The target is the nitrite reductase (NADH) small subunit.

Target sequence: MSSWTTVCQFEDLIPNTGVCALHNGEQVAIFLEKSEQKVYAISNYDPIGKANVLSRGIVADVQGTFTVASPLYKQHFALASGECLEEPENSVKSYDVRVHEGEVQLAN

Starting minibinder sequence: MKYDIYVIDENNKLLYEEETYDKEYIKEFIEEAIEEAKEKGYMFAVVELDEEGDVKVIKIIPDGKVLEYKV

Co-folded model of the target and the binder:
Amino acid sequence: MSSWTTVCQFEDLIPNTGVCALHNGEQVAIFLEKSEQKVYAISNYDPIGKANVLSRGIVADVQGTFTVASPLYKQHFALASGECLEEPENSVKSYDVRVHEGEVQLAN
Amino acid sequence: MKYDIYVIDENNKLLYEEETYDKEYIKEFIEEAIEEAKEKGYMFAVVELDEEGDVKVIKIIPDGKVLEYKV
Repeated sequence: MSSWTTVCQFEDLIPNTGVCALHNGEQVAIFLEKSEQKVYAISNYDPIGKANVLSRGIVADVQGTFTVASPLYKQHFALASGECLEEPENSVKSYDVRVHEGEVQLAN
Repeated sequence: MKYDIYVIDENNKLLYEEETYDKEYIKEFIEEAIEEAKEKGYMFAVVELDEEGDVKVIKIIPDGKVLEYKV
């Protein structure tokens, strides 16, 4: 049986930037794409910069892909998949996320 | 201290990227960015780096609200 954990309210999200939540002991960066009203979740840990900073990155569409650029070394992580566009071997975990009754929820 | 500036349009496209060392320029930039973010739906960012290139402060200006993160 799938389960979901509420990590914040939808109104806590700020379009085109990220928020950080703790889920099962992991820092998760959650993003709201305003144009599609989609929510994305990836690991907050930048494996290249070795710091939990991705929620503070610069969100932009790069060649049709909604991404966040690490503020440390500017690698772009696709928000839908966690893929690092420049160095796919340094991709990060993506999380199943939904909005349910005004709540942002991550799957367990 | 070095400042990297980013201007991203209402469709999430990077319009402009600049670097400067002028703190007063950054102050004026942020004041103008607050108004333009409200009017045009642009997102502005200012990244402050120390002399070693390490990020110290990130300011994100979505919808005219300045969000500040210290690293």

All structures and effects on binding described here come from computation, not from measurement.

## Step 1: Glu17Asp

Glu17Asp shortens an acidic side chain in the binder's second strand. The starting design, which is the first baseline, has no reliable placement on the target, so its contacts are unknown. The mutation is predicted to be harmless. The variant is no better placed and is not kept.

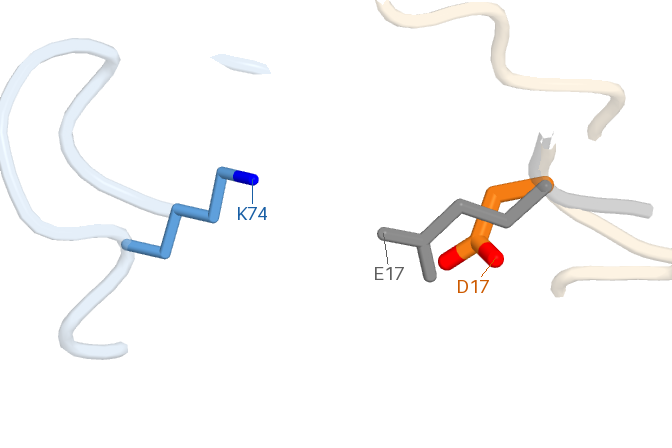
Glu17Asp is shown with target Lys74, with the old side chain in gray, the new one in orange and the target in blue. Here and below, any dashes link polar atoms that lie close in one sampled model; only those that persist from model to model count as bonds in the text.

## Step 2: Asn12Ser

In a binder loop, Asn12Ser exchanges one small polar residue for another. The variant is about as likely to bind as the baseline, by the model. Its position on the target stays uncertain, and Asn12 remains.

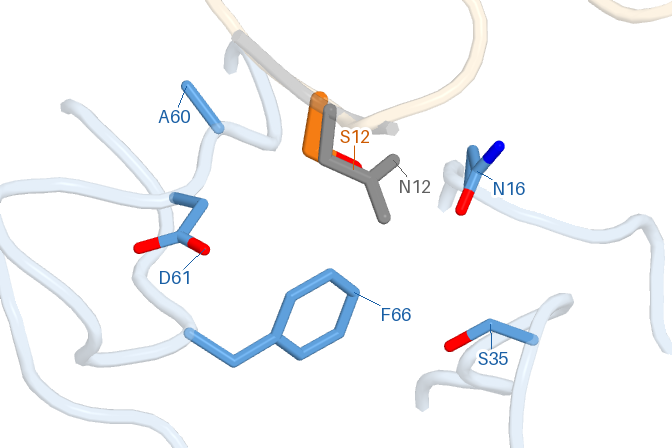
Asn12Ser is shown with target Asn16, Ser35, Ala60, Asp61 and Phe66.

## Step 3: Lys13Arg

Lys13Arg keeps the positive charge at the next loop position but spreads it over a broader group. This is computed to be unfavorable and is dropped. There are no dependable contacts to explain why.

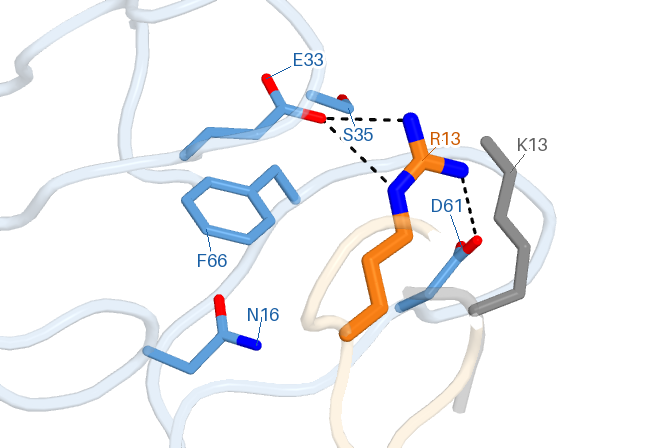
Lys13Arg appears with target Asn16, Glu33, Ser35, Asp61 and Phe66, with the old binder laid onto the new pose.

## Step 4: Ile60Gln and Tyr69Ser

Ile60Gln and Tyr69Ser put polar side chains in place of bulky, largely hydrophobic ones in the binder's fourth and fifth strands. Predicted binding is essentially unchanged. The binder still has no settled orientation, so this says little about either position, and neither mutation is kept.

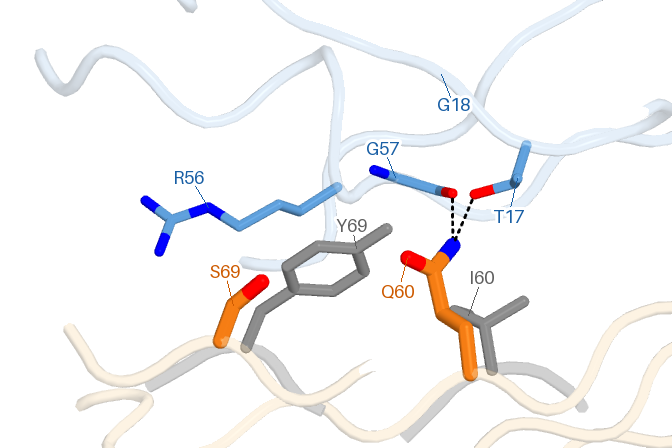
Ile60Gln and Tyr69Ser are drawn with target Thr17, Gly18, Arg56 and Gly57.

## Step 5: Asn11His

Asn11His replaces an amide in a binder loop with an imidazole ring. The change is computed to be neutral. The interface remains undefined, and the baseline stands.

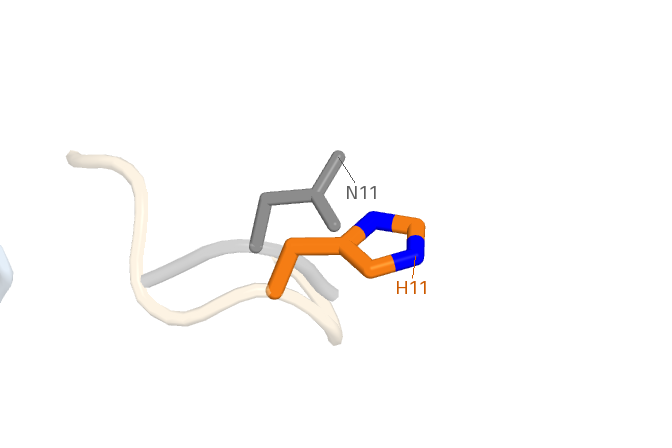
Asn11His is shown with no target residue close enough to draw.

## Step 6: Val47Ile, Val55Leu, Ile58Leu and Asp63Phe

Val47Ile, Val55Leu and Ile58Leu reshape aliphatic side chains in the binder's third and fourth strands, while Asp63Phe makes a loop residue aromatic. Together they are predicted to impair binding and are set aside. Without a trustworthy complex, the loss cannot be traced to any one of them.

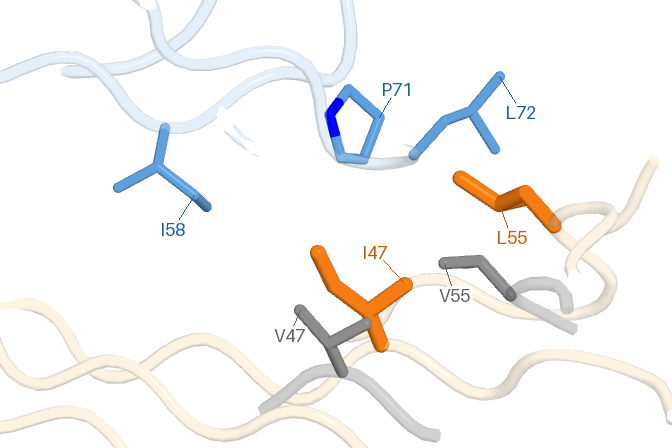
Val55Leu and Val47Ile are shown with target Ile58, Pro71 and Leu72.

## Step 7: Tyr6His

Tyr6His puts a smaller, more polar ring in the binder's first strand. By the model, the variant is less likely to bind, so Tyr6 stays. Lost aromatic surface may matter, but neither design is placed well enough to confirm that.

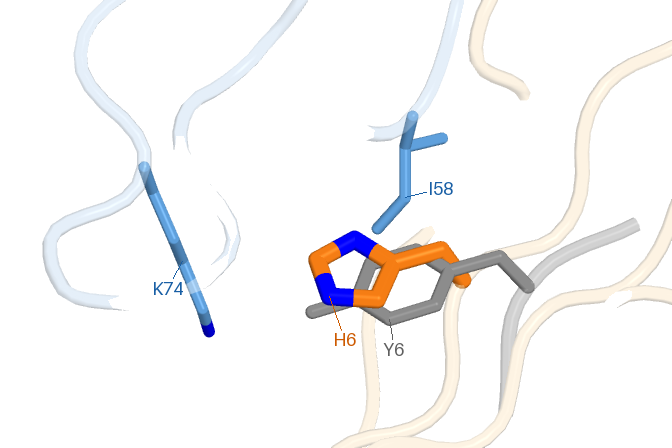
Tyr6His is shown with target Ile58 and Lys74.

## Step 8: Asn12Tyr and Val71Ile

Asn12Tyr adds a large ring to the binder loop, and Val71Ile enlarges the binder's last residue. Neither old residue has assignable contacts. The pair is predicted to improve binding and becomes the baseline.

The binder now takes a defined position. Its Tyr12 lies against target Asn16, Glu33, Val59, Ala60, Asp61 and Phe66. It hydrogen bonds to target Asn16 and the backbone of Lys34, and its own backbone pairs with that of target Asp61. Binder Ile71 only grazes target Val53 and Arg56. The contacts suggest that tyrosine anchors the complex by combining a broad ring with a hydroxyl, though the two mutations are not tested separately.

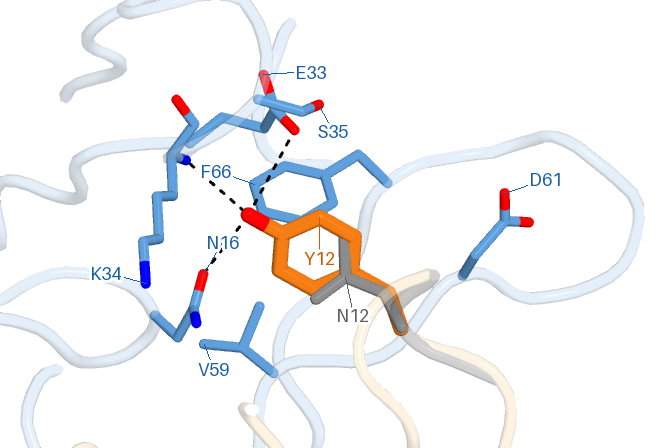
Asn12Tyr is shown among target Asn16, Glu33, Lys34, Ser35, Val59, Asp61 and Phe66.

## Step 9: Tyr69Trp

Tyr69Trp enlarges a fifth-strand ring that rests on target Arg56. The swap is predicted to be harmless but is not carried forward. Tryptophan rests on the same arginine, while binder Asp4 loses its salt bridge to target Lys74. Either ring probably offers the arginine a suitable flat face.

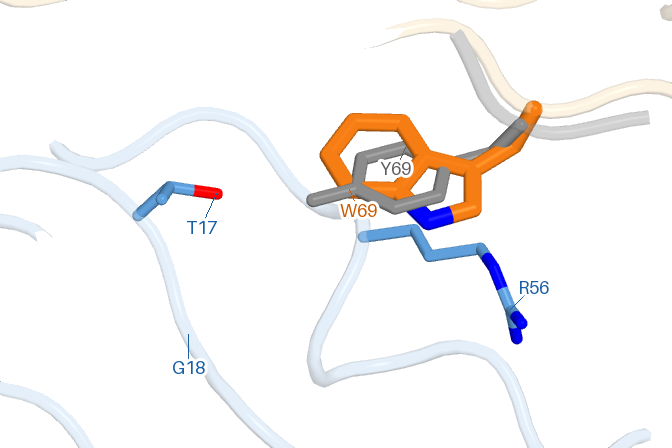
Tyr69Trp is drawn with target Thr17, Gly18 and Arg56.

## Step 10: Glu17Leu

Glu17Leu removes the charge from a binder residue that has no consistent contact with the target. The mutation is predicted to be very harmful, and Glu17 stays. The variant loses its defined placement, which direct contacts do not explain. Since aspartate is tolerated in the starting design, negative charge here may matter, perhaps through attraction to target Lys74.

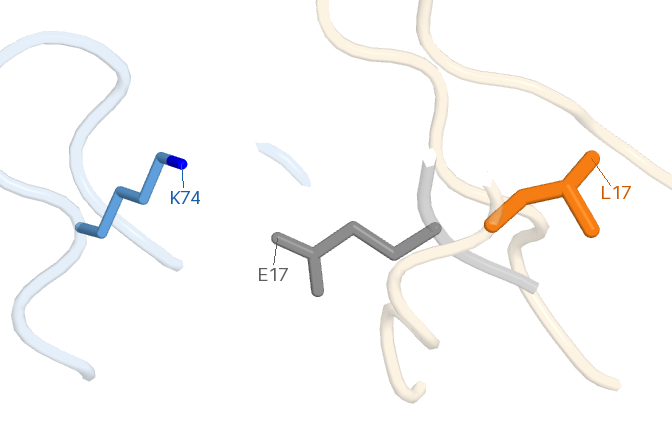
Glu17Leu appears with target Lys74, with the variant laid onto the earlier design's pose.

## Step 11: Asp4Glu, Tyr12Ile, Met43Trp and Ile71His

This step combines Asp4Glu, Tyr12Ile, Met43Trp and Ile71His. In the baseline, binder Asp4 forms a salt bridge with target Lys74, and Tyr12 fills the site around target Phe66. Binder Met43 touches target Asn16, Ile58 and Val59, while Ile71 brushes target Val53 and Arg56.

The set is computed to be unfavorable and is discarded. The binder can no longer be placed reliably. Losing the tyrosine ring or crowding position 43 could each be responsible.

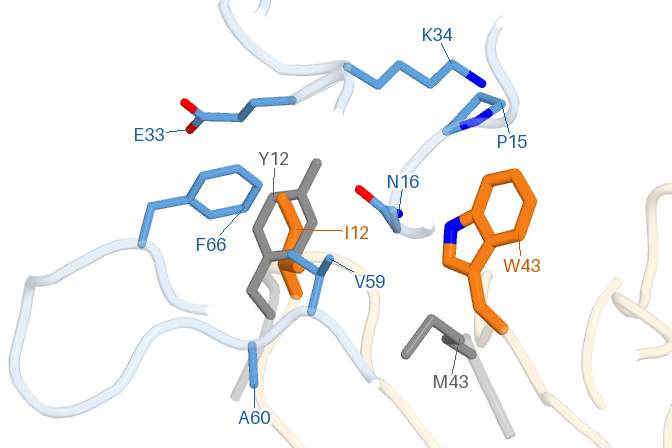
Tyr12Ile and Met43Trp are shown with target Pro15, Asn16, Glu33, Lys34, Val59, Ala60 and Phe66.

## Step 12: Met43Gln

Met43Gln puts an amide of similar length in the third strand, where methionine touches target Asn16, Ile58 and Val59. The variant is far more likely to bind, by the model, and becomes the baseline.

Gln43 keeps only the contact with target Asn16. Elsewhere, binder Lys59 gains packing and a hydrogen bond with target Thr17, and binder Val57 meets target Pro71. Binder Tyr6 loses its hydrogen bond to target Lys74, and Tyr12 lets go of target Asn16. The benefit may come from the whole sheet settling differently, since glutamine's own contacts do not account for it.

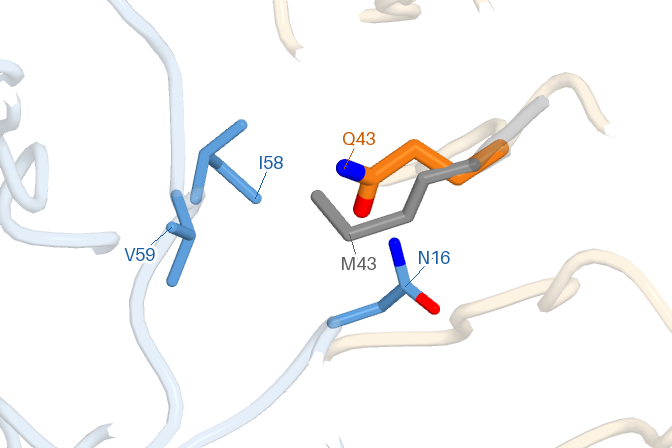
Met43Gln is shown with target Asn16, Ile58 and Val59.

## Step 13: Ile8Leu

Ile8Leu moves the branch point of a first-strand side chain that only skims target Ile58, Val59 and Ala60. It is predicted to be helpful and joins the baseline.

Leu8 sits against target Ile58 and Ala60, probably because branching farther from the backbone brings more bulk to this hydrophobic strand. Binder Gln43 gains a hydrogen bond to target Asn16, while Tyr12 and Ile71 reach target Pro15 and Pro71, respectively. In exchange, Tyr12 loses its bond to the target Lys34 backbone, and binder Pro62 leaves target Asn16.

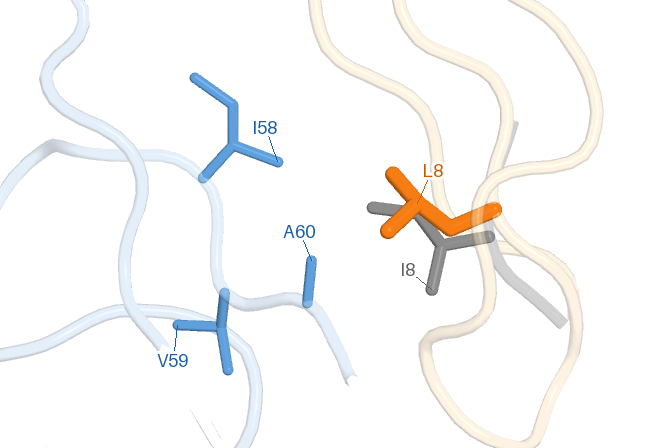
Ile8Leu is drawn with target Ile58, Val59 and Ala60.

## Step 14: Leu8Phe, Tyr12Asn, Val57Ile and Lys59Glu

Leu8Phe, Tyr12Asn, Val57Ile and Lys59Glu all alter interface residues. Binder Leu8 touches target Ile58 and Ala60, Tyr12 sits between target Pro15 and Phe66, and Val57 meets target Pro71. Binder Lys59 hydrogen bonds to target Thr17 and the backbones of Asn16 and Gly57.

The combination is predicted to impair binding severely and is not kept. No dependable complex remains. Glutamate cannot donate hydrogen bonds as lysine does, and asparagine lacks tyrosine's packing surface, so both are plausible causes, though neither is isolated.

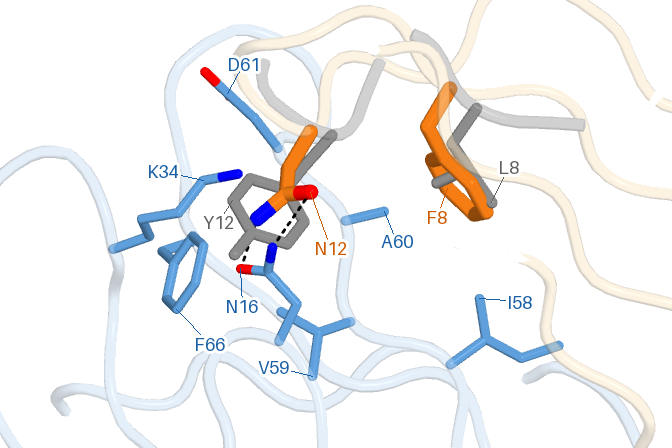
Tyr12Asn and Leu8Phe are shown with target Asn16, Lys34, Ile58, Val59, Ala60, Asp61 and Phe66.

## Step 15: Lys13Thr, Gln43Met, Val47Ile and Ile61Asp

Lys13Thr, Gln43Met, Val47Ile and Ile61Asp arrive together. Beforehand, binder Lys13 touches target Asp61 and Val47 touches target Pro71. Binder Gln43 hydrogen bonds to target Asn16, which binder Ile61 also contacts. The set is computed to be favorable, and all of it enters the baseline.

Binder Ile47 spans target Ile58 and Pro71, and Met43 lies against target Pro15 and Asn16. Thr13 has no lasting contact, and binder Asp61 only brushes target Ile14 and Asn16. Tyr12 gains hydrogen bonds to the target Leu32 and Lys34 backbones and shifts its packing from Lys34 to Glu33. Binder Leu8 loses target Ile58, and Glu17 loses a salt bridge that the previous baseline makes with target Lys74.

Fuller hydrophobic packing and a better-seated tyrosine may explain the gain. Methionine's return need not contribute, given that step 12 strongly favors glutamine.

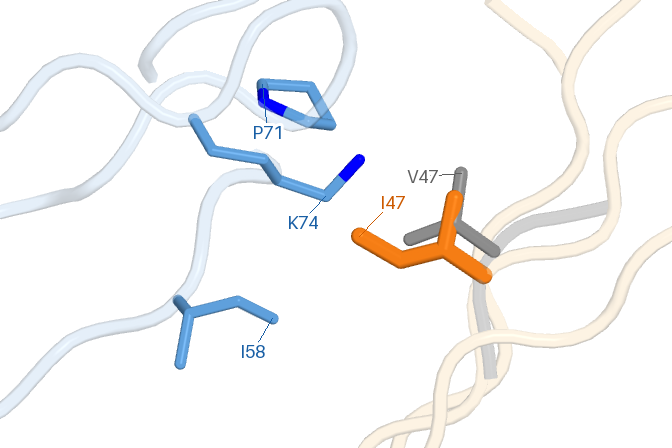
Val47Ile is shown with target Ile58, Pro71 and Lys74.

## Step 16: Tyr6Phe, Tyr12Ile, Tyr69Gln and Ile71Val

The mutations are Tyr6Phe, Tyr12Ile, Tyr69Gln and Ile71Val. Binder Tyr6 touches target Ile58, and Tyr12 bonds to the target backbone at Pro15, Leu32 and Lys34. Tyr69 covers target Thr17 and Arg56, and Ile71 meets target Val53, Arg56 and Pro71. By the model, this variant is much less likely to bind, and the baseline holds.

Ile12 keeps the backbone pairing with target Asp61 and touches Val59, Ala60 and Phe66, but makes none of tyrosine's side-chain hydrogen bonds. Gln69 loses target Thr17, Val71 loses target Arg56, and Phe6 adds target Lys74. Binder Met43 and Pro62 leave target Pro15, and Ile60 loses its backbone bond to target Asn16. New bonds from binder Lys59 and Lys70 to target Arg56 apparently cannot offset the looser hold on that loop.

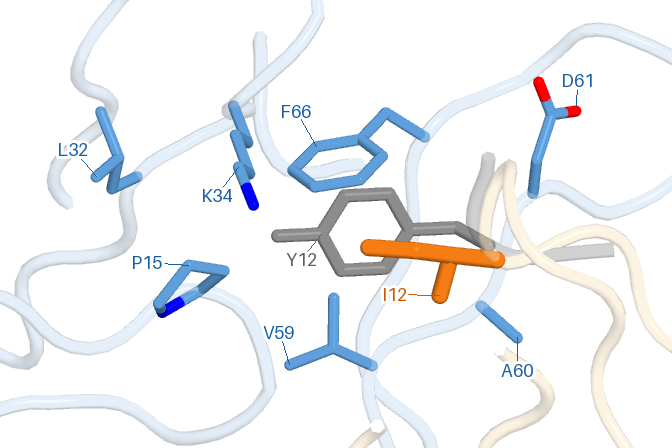
Tyr12Ile is drawn with target Pro15, Leu32, Lys34, Val59, Ala60, Asp61 and Phe66.

## Step 17: Glu10Asn, Tyr12Gln, Asp61Met and Tyr69Met

Glu10Asn and Asp61Met change binder residues in marginal contact with the target, the first at Ser35 and the second at Ile14 and Asn16. Tyr12Gln and Tyr69Met remove the rings beside target Phe66 and Arg56, respectively. The result is computed to be strongly unfavorable and is dropped.

Gln12 still bonds to the target backbone at Pro15, Lys34 and Asp61, but loses the Leu32 bond and the packing against Glu33, Val59 and Ala60. Met69 retains only target Arg56, and binder Met61 stays marginal. Binder Met43, Ile60 and Pro62 lose the same contacts as in step 16. Gains, including a backbone bond from Asn10 to target Lys34, seem insufficient. Polar contacts alone probably cannot replace Tyr12, though the other mutations may share the blame.

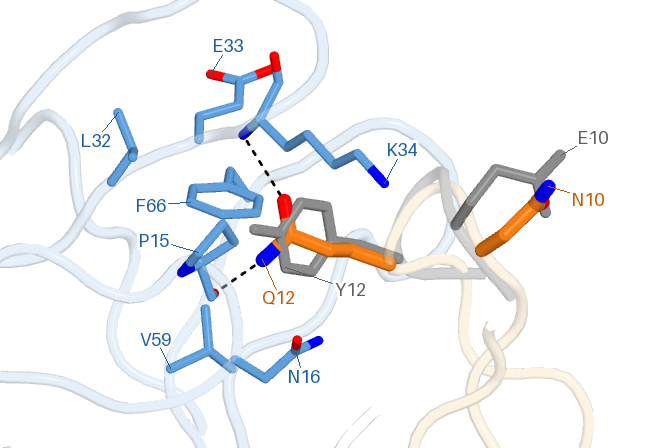
Tyr12Gln and Glu10Asn are shown with target Pro15, Asn16, Leu32, Glu33, Lys34, Val59 and Phe66.

## Step 18: Tyr69Arg

Tyr69Arg puts a flexible, positive side chain in place of the ring covering target Thr17 and Arg56. It is predicted to be harmful, so Tyr69 stays. Arg69 touches only target Arg56, bringing like charges together. Alongside the neutral tryptophan swap, this suggests that the formed interface prefers an aromatic face here.

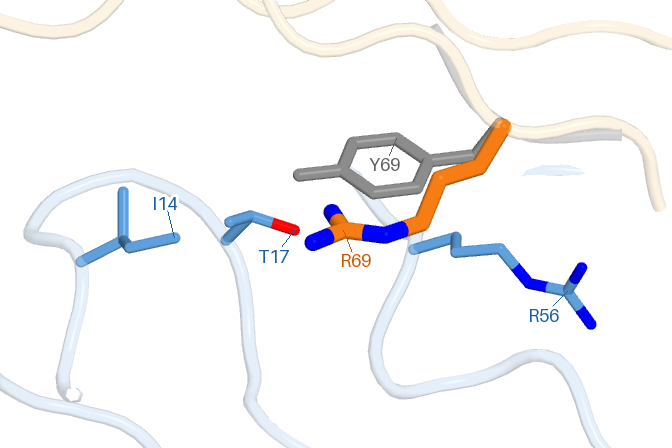
Tyr69Arg is shown with target Ile14, Thr17 and Arg56.

## The resulting design and what the predictions favor

The best design is the baseline from step 15: MKYDIYVLDENYTLLYEEETYDKEYIKEFIEEAIEEAKEKGYMFAVIELDEEGDVKVIKIDPDGKVLEYKI

It differs from the start by Ile8Leu, Asn12Tyr, Lys13Thr, Val47Ile, Ile61Asp and Val71Ile. By the model, it is far more likely to bind than the start, and its interface is predicted with confidence.

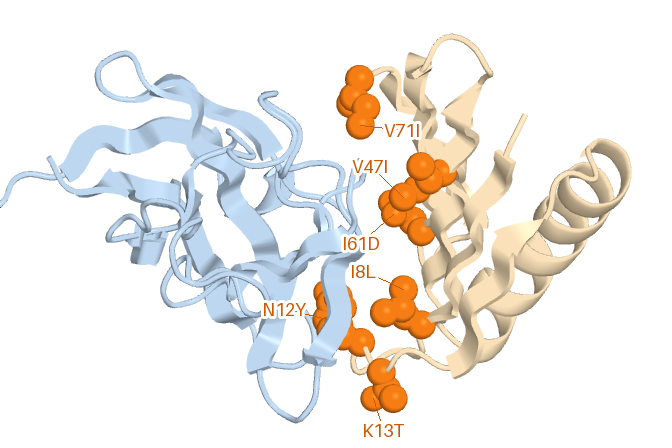
The final complex is shown with the target in pale blue, the binder in pale orange and the side chains that differ from the start as orange spheres.

The predictions favor tyrosine at binder position 12, where it packs against target Pro15, Glu33, Val59, Ala60 and Phe66 and hydrogen bonds to the surrounding backbone. Every variant that replaces it fares worse, although each carries other mutations too.

They also favor hydrophobic cover nearby: binder Leu8 on target Ala60, Tyr6 on target Ile58, Ile47 on target Ile58 and Pro71, and Val55 on target Leu72. Beside target Arg56, they support tyrosine or tryptophan at position 69, with Ile71 adding aliphatic contact.

The target loop from Ile14 to Thr17 takes mixed chemistry. Binder Lys59 and the backbones of Phe44 and Ile60 supply hydrogen bonds, while Met43, Pro62 and Leu67 supply packing. Position 43 accepts methionine, but the only isolated comparison favors glutamine, which is untested in the final design. Toward target Lys74, the predictions support keeping Asp4 and Glu17 acidic.

They argue against leucine at binder position 17 and arginine at 69 and, from the poorly placed starting design, histidine at 6 and arginine at 13. Combined mutations also caution against reversing the charge of Lys59 or giving up Tyr12.